Biochemist: A phenylalanine on a helix of the target sits against four aromatic side chains of our starting antibody Fv. The target is a bacterial PemK/MazF family toxin from a type II toxin-antitoxin system.

Its sequence is: MRRGEVWWAELPQPAGRRPVVLLSRDAAYKVRTSVTVGLITRTMRAIPVEAPLSTKDGMSQQCVANLDDILTIPKTRLVERITTLSSQKMSAIGKAIFFALDLKP

The starting Fv is: VH: EVQLVQSGAEVKKPGSSVKVSCKASGGSFSYSSISWVRQAPGQGLEWMGAIFIFFIQVNYAQKFQGRVTITADESTSTAYMELSSLRSEDTAVYYCARRDFGPDQRTYWGQGTLVTVSS VL: NFMLTQPHSVSESPGKTVTISCTRSSGNIANVAVQWYQQRPGSAPTTVIYENKKRPSGVPDRFSGSIDSSSNSASLTISGLKTEDEADYYCQSFDALSSALIFGGGTKLTVL

Predicted structure:
Amino acid sequence: MRRGEVWWAELPQPAGRRPVVLLSRDAAYKVRTSVTVGLITRTMRAIPVEAPLSTKDGMSQQCVANLDDILTIPKTRLVERITTLSSQKMSAIGKAIFFALDLKP
Amino acid sequence: EVQLVQSGAEVKKPGSSVKVSCKASGGSFSYSSISWVRQAPGQGLEWMGAIFIFFIQVNYAQKFQGRVTITADESTSTAYMELSSLRSEDTAVYYCARRDFGPDQRTYWGQGTLVTVSS
Amino acid sequence: NFMLTQPHSVSESPGKTVTISCTRSSGNIANVAVQWYQQRPGSAPTTVIYENKKRPSGVPDRFSGSIDSSSNSASLTISGLKTEDEADYYCQSFDALSSALIFGGGTKLTVL
Repeated sequence: MRRGEVWWAELPQPAGRRPVVLLSRDAAYKVRTSVTVGLITRTMRAIPVEAPLSTKDGMSQQCVANLDDILTIPKTRLVERITTLSSQKMSAIGKAIFFALDLKP
Repeated sequence: EVQLVQSGAEVKKPGSSVKVSCKASGGSFSYSSISWVRQAPGQGLEWMGAIFIFFIQVNYAQKFQGRVTITADESTSTAYMELSSLRSEDTAVYYCARRDFGPDQRTYWGQGTLVTVSS
Repeated sequence: NFMLTQPHSVSESPGKTVTISCTRSSGNIANVAVQWYQQRPGSAPTTVIYENKKRPSGVPDRFSGSIDSSSNSASLTISGLKTEDEADYYCQSFDALSSALIFGGGTKLTVL
């Protein structure tokens, strides 16, 4: 597990089985029992908390990482890796986090 | 209530530049985007580009890349669009359109600025 | 990028219902929010629908928006037509990567 991987996660209802992007620093996956992720959803509203993903990123369809939905979950809820995002895409996710959490770059 | 007031109409010669202003009031300017959209006489709406104020990030339509410059001044809540190397086909009404990223994410439109390019 | 195609014109009588279509050429219409604008002659556009079906405050409930995934289209429906509804109507969506605004060609609504 590394930052920038996209995994299927089994989340509590109503979310259920959802793709998530791993946001924790790489060292956390070796030492922590829980890690921080961003939820991925299919409908995009074209707002700054959303980072678009597509089949070019290894997703099955066009979707968004929605950085208003940041969760800390047990690693045991991560069941299957889907893809690994590029550094450019992770930079876009970083900007969306800055907006979502009102952080000045 | 969000309001957008644009600068007045302009008459320009081919090859010159125009800079249109869009002063915003109401809402939170920092948590918004300002698009520039033009409409030639009898034609539809054409997106030129947008600025995302929080990041000061500007995206341009490919057609206008290299000719348009979009800026903003947070201290005056004003966005600007400058179009260079004007041609007669650039004659249009130029609108600013603001989208707030709060609970009501409708688009608010300025009154429009007529730019006439004539030889 | 994709295109949004609208009929050039539609007409209907006062009190009746009209539907204006907006068909997306590629990609899925349901995946990205659709906006609708009304523009009366000589005036700036105003928003009548955002995020597919949401009405801004002050917009009458006789305006409604819908998505049809099977035809890859959005629709604006105006019931109880009034002469004041005579205007140009534009649909708009976003390019998923750049957030660029993509407008339909516009539909002239005539109320006869």

Structural biologist: Every structure and outcome here comes from computation, not from an assay. Numbering is sequential along each chain. I label binder residues heavy or light; the rest are the target's.

Biochemist: What happens with heavy F55Y, heavy R99E and light V32I?

Structural biologist: Heavy Phe55 in CDR-H2 rests against target Lys95 and Phe99, that helical phenylalanine. Heavy Arg99 in CDR-H3 hydrogen-bonds to the backbone of Arg45 and Ala46, and light Val32 grazes Met44. Predicted affinity decreases sharply. No reliable pose emerges, so the cause is unclear.

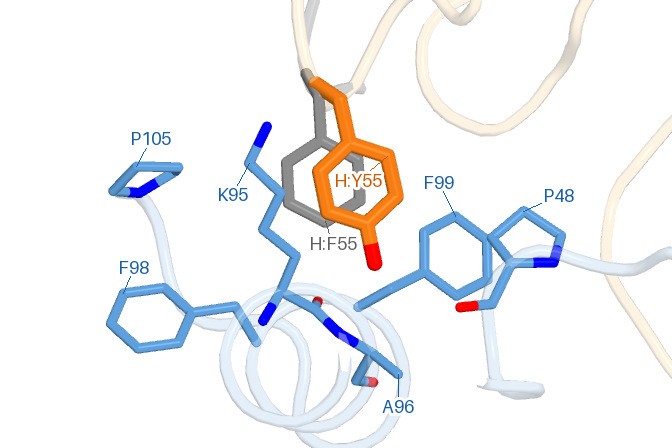
Heavy F55Y is overlaid on the earlier pose near target Lys95 and Phe99, with the old side chain gray, the new orange and the target blue. The close-ups each come from a single predicted structure, whose polar contacts are dashed; the description keeps to bonds found in a majority of the models.

Biochemist: And heavy Y31I, heavy F101S and light A96H?

Structural biologist: Heavy Tyr31 in CDR-H1 touches Phe99 and hydrogen-bonds to Asp102. Heavy Phe101 in CDR-H3 lies against Ile47, Pro48 and Phe99, and light Ala96 in CDR-L3 meets Gln62. This mutant is predicted to be very harmful. Its placement is uncertain, though serine plausibly leaves a hydrophobic patch uncovered.

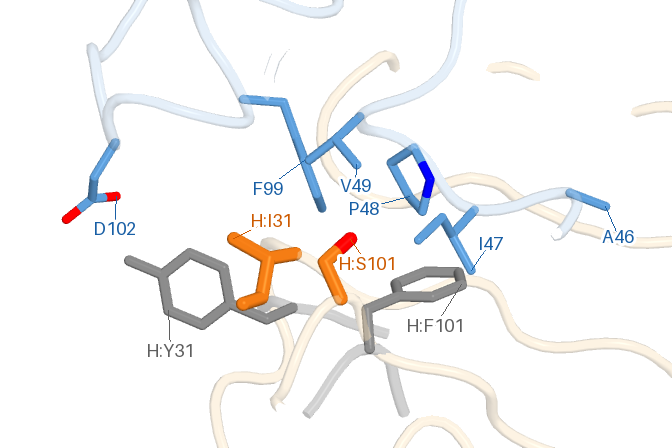
Heavy F101S and Y31I appear with target Ile47, Pro48, Phe99 and Asp102.

Biochemist: What about heavy Y31F with heavy F52W?

Structural biologist: Heavy Tyr31 bonds to Asp102, while heavy Phe52 in CDR-H2 only brushes Pro48. The pair is predicted to be harmless but no better, so the start remains the running best. The hydrogen bond disappears and tryptophan covers Ile47 and Pro48, perhaps an even trade.

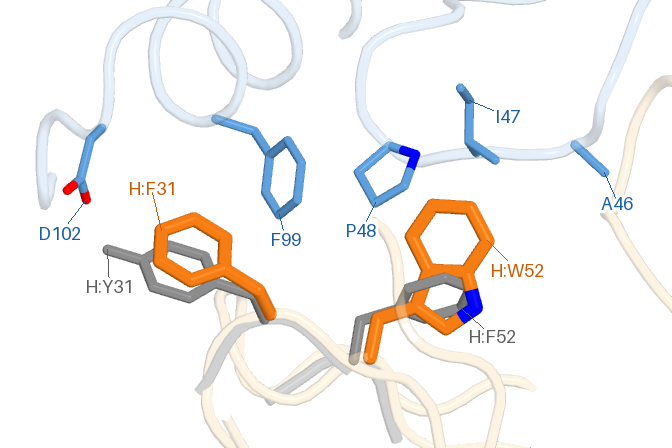
Heavy Y31F and F52W are shown beside target Ile47, Pro48, Phe99 and Asp102.

Biochemist: How do heavy F55V and light A30T fare?

Structural biologist: Heavy Phe55 contacts Lys95 and Phe99; light Ala30 in CDR-L1 hardly reaches Thr43. They are expected to reduce affinity greatly. There is no dependable pose, but valine may be too short to replace the ring.

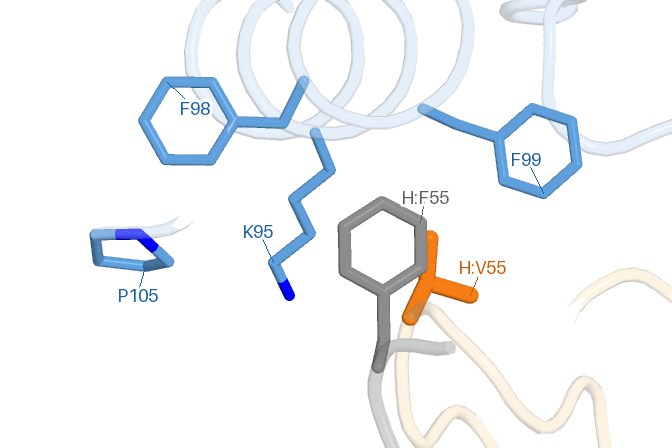
Heavy F55V is drawn with target Lys95, Phe98 and Phe99.

Biochemist: And heavy F52I, heavy Q57E and light N31S?

Structural biologist: In CDR-H2, heavy Phe52 and heavy Gln57 skim Pro48 and Lys95 respectively. Light Asn31 shares a backbone hydrogen bond with Met44. Predicted affinity increases, and all three substitutions enter the running best. Heavy Glu57 forms a salt bridge with Lys95, light Ser31 keeps the backbone bond, and light Ala30 gains one to Thr43. The charge pairing is a likely contributor, though nothing isolates it.

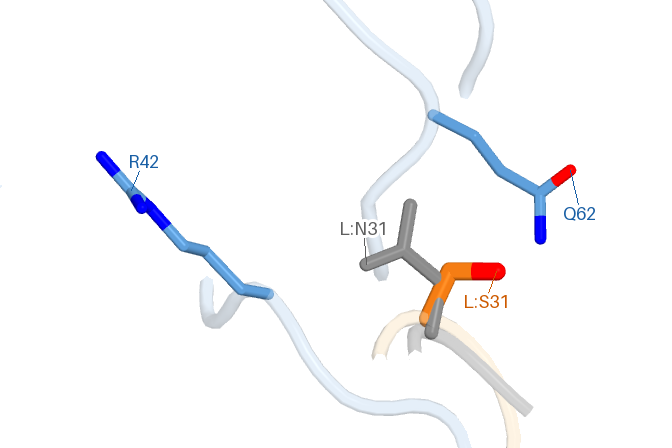
Light N31S appears near target Arg42 and Gln62.

Biochemist: From there, what do heavy F55L and light S31A do?

Structural biologist: Heavy Phe55 leans on Lys95 and Phe99, and light Ser31 bonds to Met44. The mutant is predicted to be harmful. Leucine retains only Phe99, alanine scarcely reaches Met44, and the Lys95 salt bridge and Thr43 bond vanish. Both loops seem to sit less snugly.

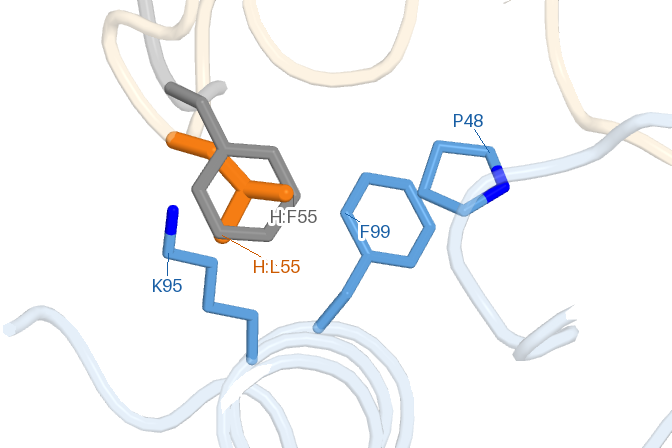
Heavy F55L is shown with target Pro48, Lys95 and Phe99.

Biochemist: What about heavy Y31L, heavy F54R and light S31D?

Structural biologist: Heavy Tyr31 bonds to Asp102 and light Ser31 to Met44, while heavy Phe54 in CDR-H2 covers Phe98, Phe99 and Lys104. Predicted affinity decreases. Arginine pairs with Asp102 and aspartate with Arg42, but the Phe98 contact and tyrosine's hydrogen bond go, and arginine lies near positive Lys104. Those costs may outweigh the new salt bridges.

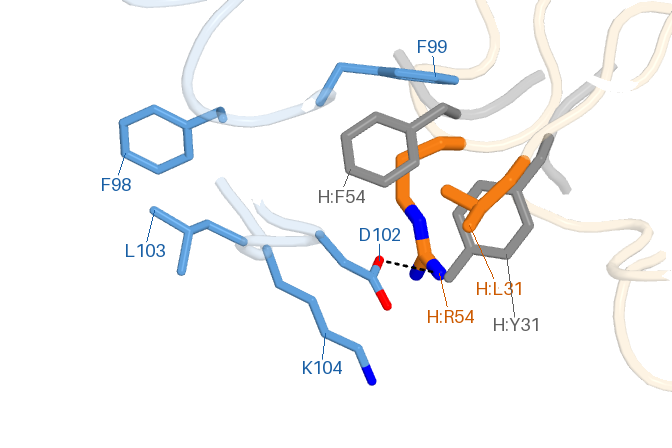
Heavy F54R and Y31L appear beside target Phe98, Phe99, Asp102 and Lys104.

Biochemist: And heavy S28N with heavy Y31R?

Structural biologist: In CDR-H1, heavy Ser28 has no lasting contact, and heavy Tyr31 meets Phe99 and Asp102. This pair is expected to enhance affinity and joins the running best. Arginine still lies against Phe99, hydrogen-bonds to its backbone and forms a salt bridge with Asp102. Light Ala96 also gains Pro52. Asparagine stays unengaged, so arginine is the likelier contributor, though it is never tried alone.

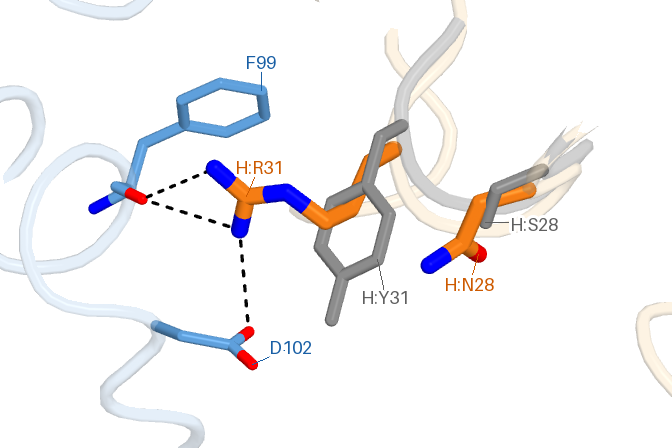
Heavy Y31R and S28N are drawn with target Phe99 and Asp102.

Biochemist: What follows from heavy R31Y and heavy F54Q?

Structural biologist: Heavy Arg31 holds Phe99 and Asp102; heavy Phe54 touches both, plus Phe98 and Lys104. Predicted affinity decreases steeply. Tyrosine engages only Asp102 and glutamine only Phe99. Losing a salt bridge and aromatic cover together probably explains it.

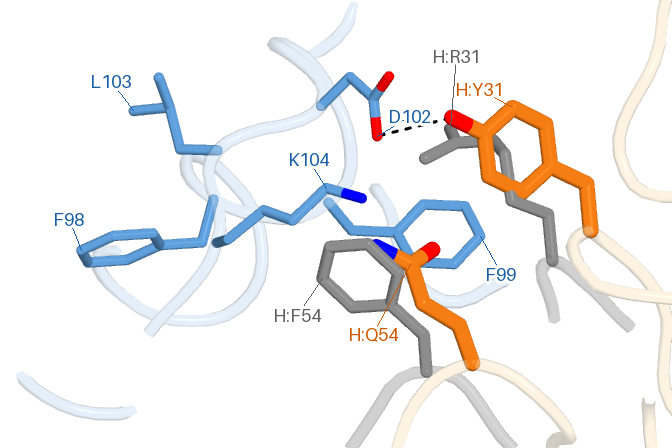
Heavy F54Q and R31Y are shown near target Phe98, Phe99, Asp102 and Lys104.

Biochemist: How about heavy F55L with heavy E57D?

Structural biologist: Heavy Phe55 sits on Lys95 and Phe99, and heavy Glu57 pairs with Lys95. The mutant is predicted to be very harmful. Those contacts all survive, so they don't explain it. Others with Thr43, Ile47 and Gln62 are lost, suggesting that the smaller side chains shift the whole Fv.

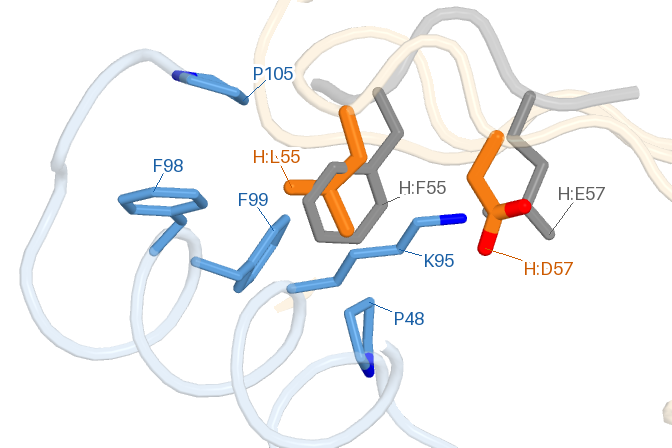
Heavy F55L and E57D appear with target Pro48, Lys95 and Phe99.

Biochemist: And heavy E57W with heavy F101I?

Structural biologist: Heavy Glu57 bridges to Lys95, and heavy Phe101 spans Ile47, Pro48 and Phe99. Expected affinity is greatly reduced. Without a trustworthy pose, I can only suspect the lost charge and the lost flat ring.

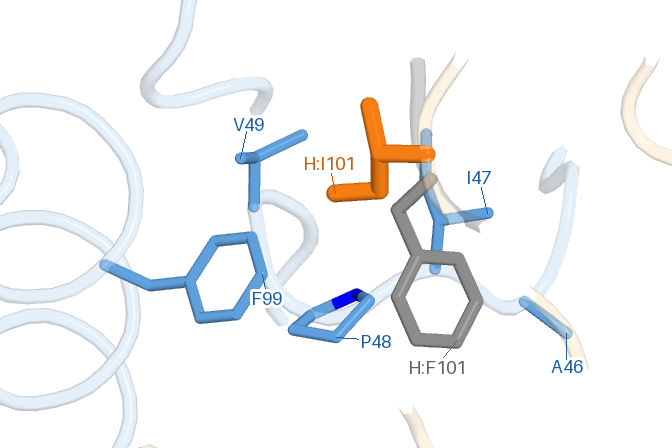
Heavy F101I is drawn among target Ile47, Pro48 and Phe99.

Biochemist: What about heavy R99V, heavy Q105L and light S31N?

Structural biologist: In CDR-H3, heavy Arg99 bonds to the backbone of Arg45 and Ala46, and heavy Gln105 touches Ile47. Light Ser31 meets Met44 and Gln62. The combination is predicted to be helpful and becomes the running best. Valine makes no stable contact, leucine lies along Arg45 and Ile47, and asparagine keeps the Met44 bond. Added nonpolar packing, and less positive charge near Arg45, may repay the lost hydrogen bonds.

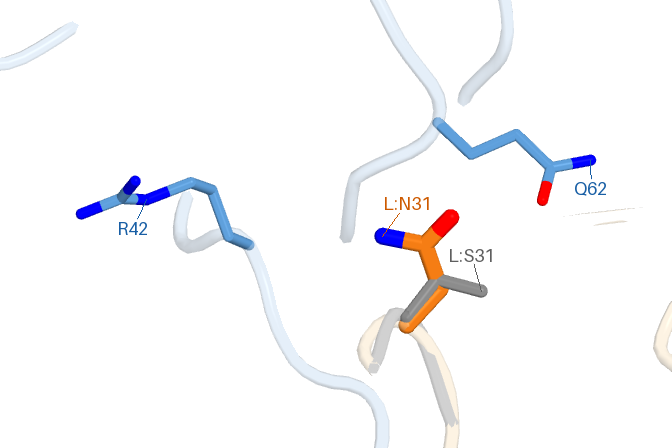
Light S31N is shown beside target Arg42 and Gln62.

Biochemist: How do heavy F54I and light E51D compare?

Structural biologist: Heavy Phe54 covers Phe98, Phe99 and Lys104; light Glu51 in CDR-L2 rests on Arg45. Predicted affinity decreases. Aspartate gains a salt bridge with Arg45, but isoleucine reaches only Phe99. Again, a new charge pair apparently cannot make up for that ring.

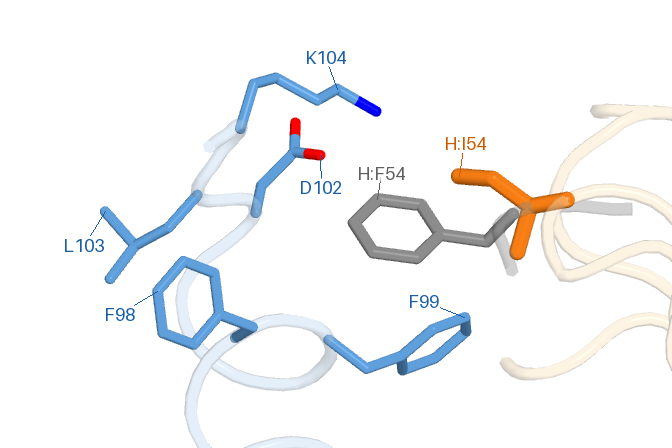
Heavy F54I appears with target Phe98, Phe99 and Lys104.

Biochemist: And heavy F101E with light F94E?

Structural biologist: Heavy Phe101 contacts Ile47, Pro48 and Phe99, and light Phe94 in CDR-L3 contacts Met44 and Ala46. These substitutions are expected to reduce affinity. The glutamates keep only Phe99 and Ala46 respectively, probably because carboxylates suit these nonpolar surfaces poorly.

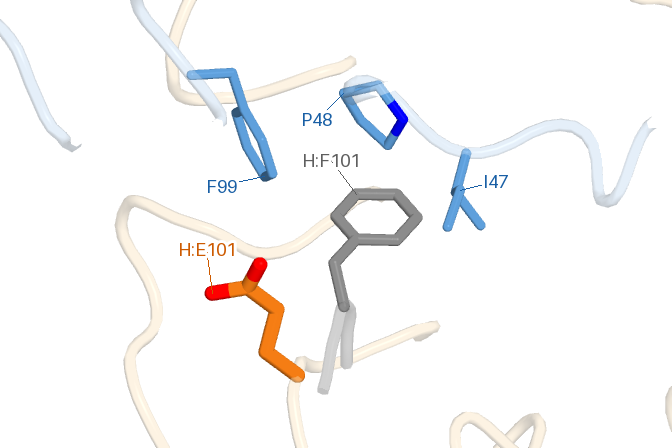
Heavy F101E is shown near target Ile47, Pro48 and Phe99.

Biochemist: What do light N31E and light E51Y do?

Structural biologist: Light Asn31 bonds to Met44, and light Glu51 adjoins Arg45. Predicted affinity decreases markedly. Both contacts persist and the new glutamate reaches Gln62, but heavy Leu105 loses Arg45. Removing an acid beside that arginine may matter, though the contacts hardly explain so large a drop.

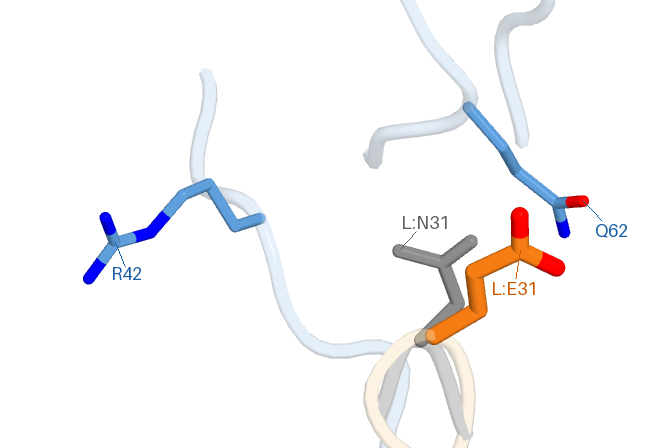
Light N31E is drawn with target Arg42 and Gln62.

Biochemist: How about heavy F101Y and light F94L?

Structural biologist: Heavy Phe101 lies on Ile47, Pro48 and Phe99, and light Phe94 on Met44 and Ala46. The pair is predicted to be harmful. Tyrosine keeps the ring's contacts, but leucine loses Met44 and light Ala96 loses Pro52. Either looser light-chain packing or a hydroxyl in nonpolar surroundings could be responsible.

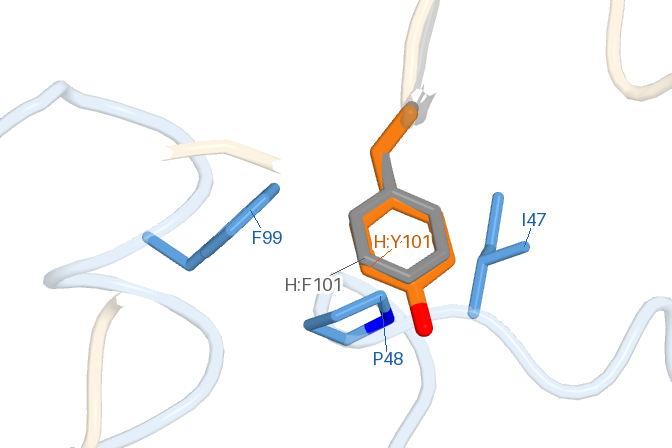
Heavy F101Y appears beside target Ile47, Pro48 and Phe99.

Biochemist: And heavy F101W, heavy L105Q and light A96V?

Structural biologist: Heavy Phe101 occupies that same patch, heavy Leu105 touches Arg45 and Ile47, and light Ala96 touches Met44 and Pro52. This mutant is expected to reduce affinity severely. Tryptophan and valine keep the old contacts, with valine adding Gln62, but glutamine misses Arg45 and heavy Phe54 loses Lys104. Crowding is possible, though the contacts single out no cause.

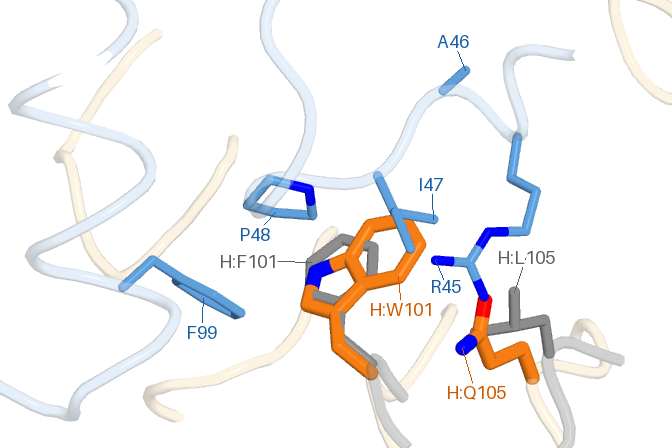
Heavy F101W and L105Q are shown with target Arg45, Ile47, Pro48 and Phe99.

Biochemist: Which design is best overall?

Structural biologist: The one carrying heavy S28N, Y31R, F52I, Q57E, R99V and Q105L, with light position 31 back at asparagine. Its predicted affinity is far above the start's, and its interface is confidently modelled.

Its sequence is: VH: EVQLVQSGAEVKKPGSSVKVSCKASGGNFSRSSISWVRQAPGQGLEWMGAIIIFFIEVNYAQKFQGRVTITADESTSTAYMELSSLRSEDTAVYYCARVDFGPDLRTYWGQGTLVTVSS VL: NFMLTQPHSVSESPGKTVTISCTRSSGNIANVAVQWYQQRPGSAPTTVIYENKKRPSGVPDRFSGSIDSSSNSASLTISGLKTEDEADYYCQSFDALSSALIFGGGTKLTVL

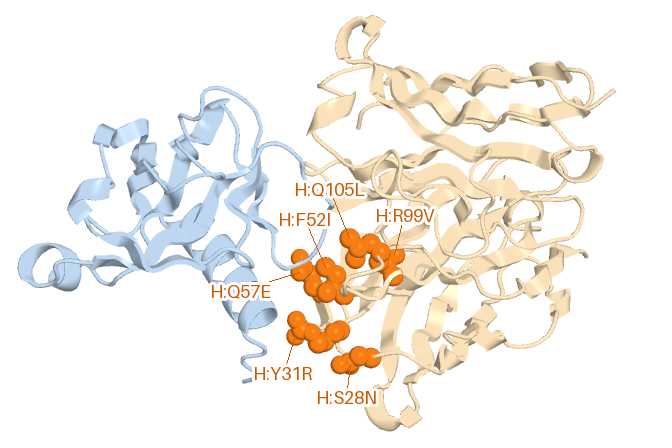
The final complex has the target in pale blue and the binder in pale orange, with side chains that differ from the start as orange spheres.

Biochemist: So what does this target want from a binder?

Structural biologist: The predictions favor phenylalanines at heavy 54, 55 and 101, surrounding target Phe99 and extending to Phe98, Ile47 and Pro48. At the rim they favor complementary charges: heavy Arg31 for Asp102 and heavy Glu57 for Lys95. Along the target's loop, they favor backbone hydrogen bonds from light 30, 31 and 33 to Thr43 and Met44, nonpolar packing from heavy Leu105, light Phe94 and light Ala96, and light Glu51 beside Arg45.

Avoid trading the three heavy-chain rings for aliphatic or polar side chains, even to gain a salt bridge. Mutants with other aromatics at heavy 55 or 101 also lose predicted affinity. Since every mutant combines substitutions, each preference at a single position remains an inference.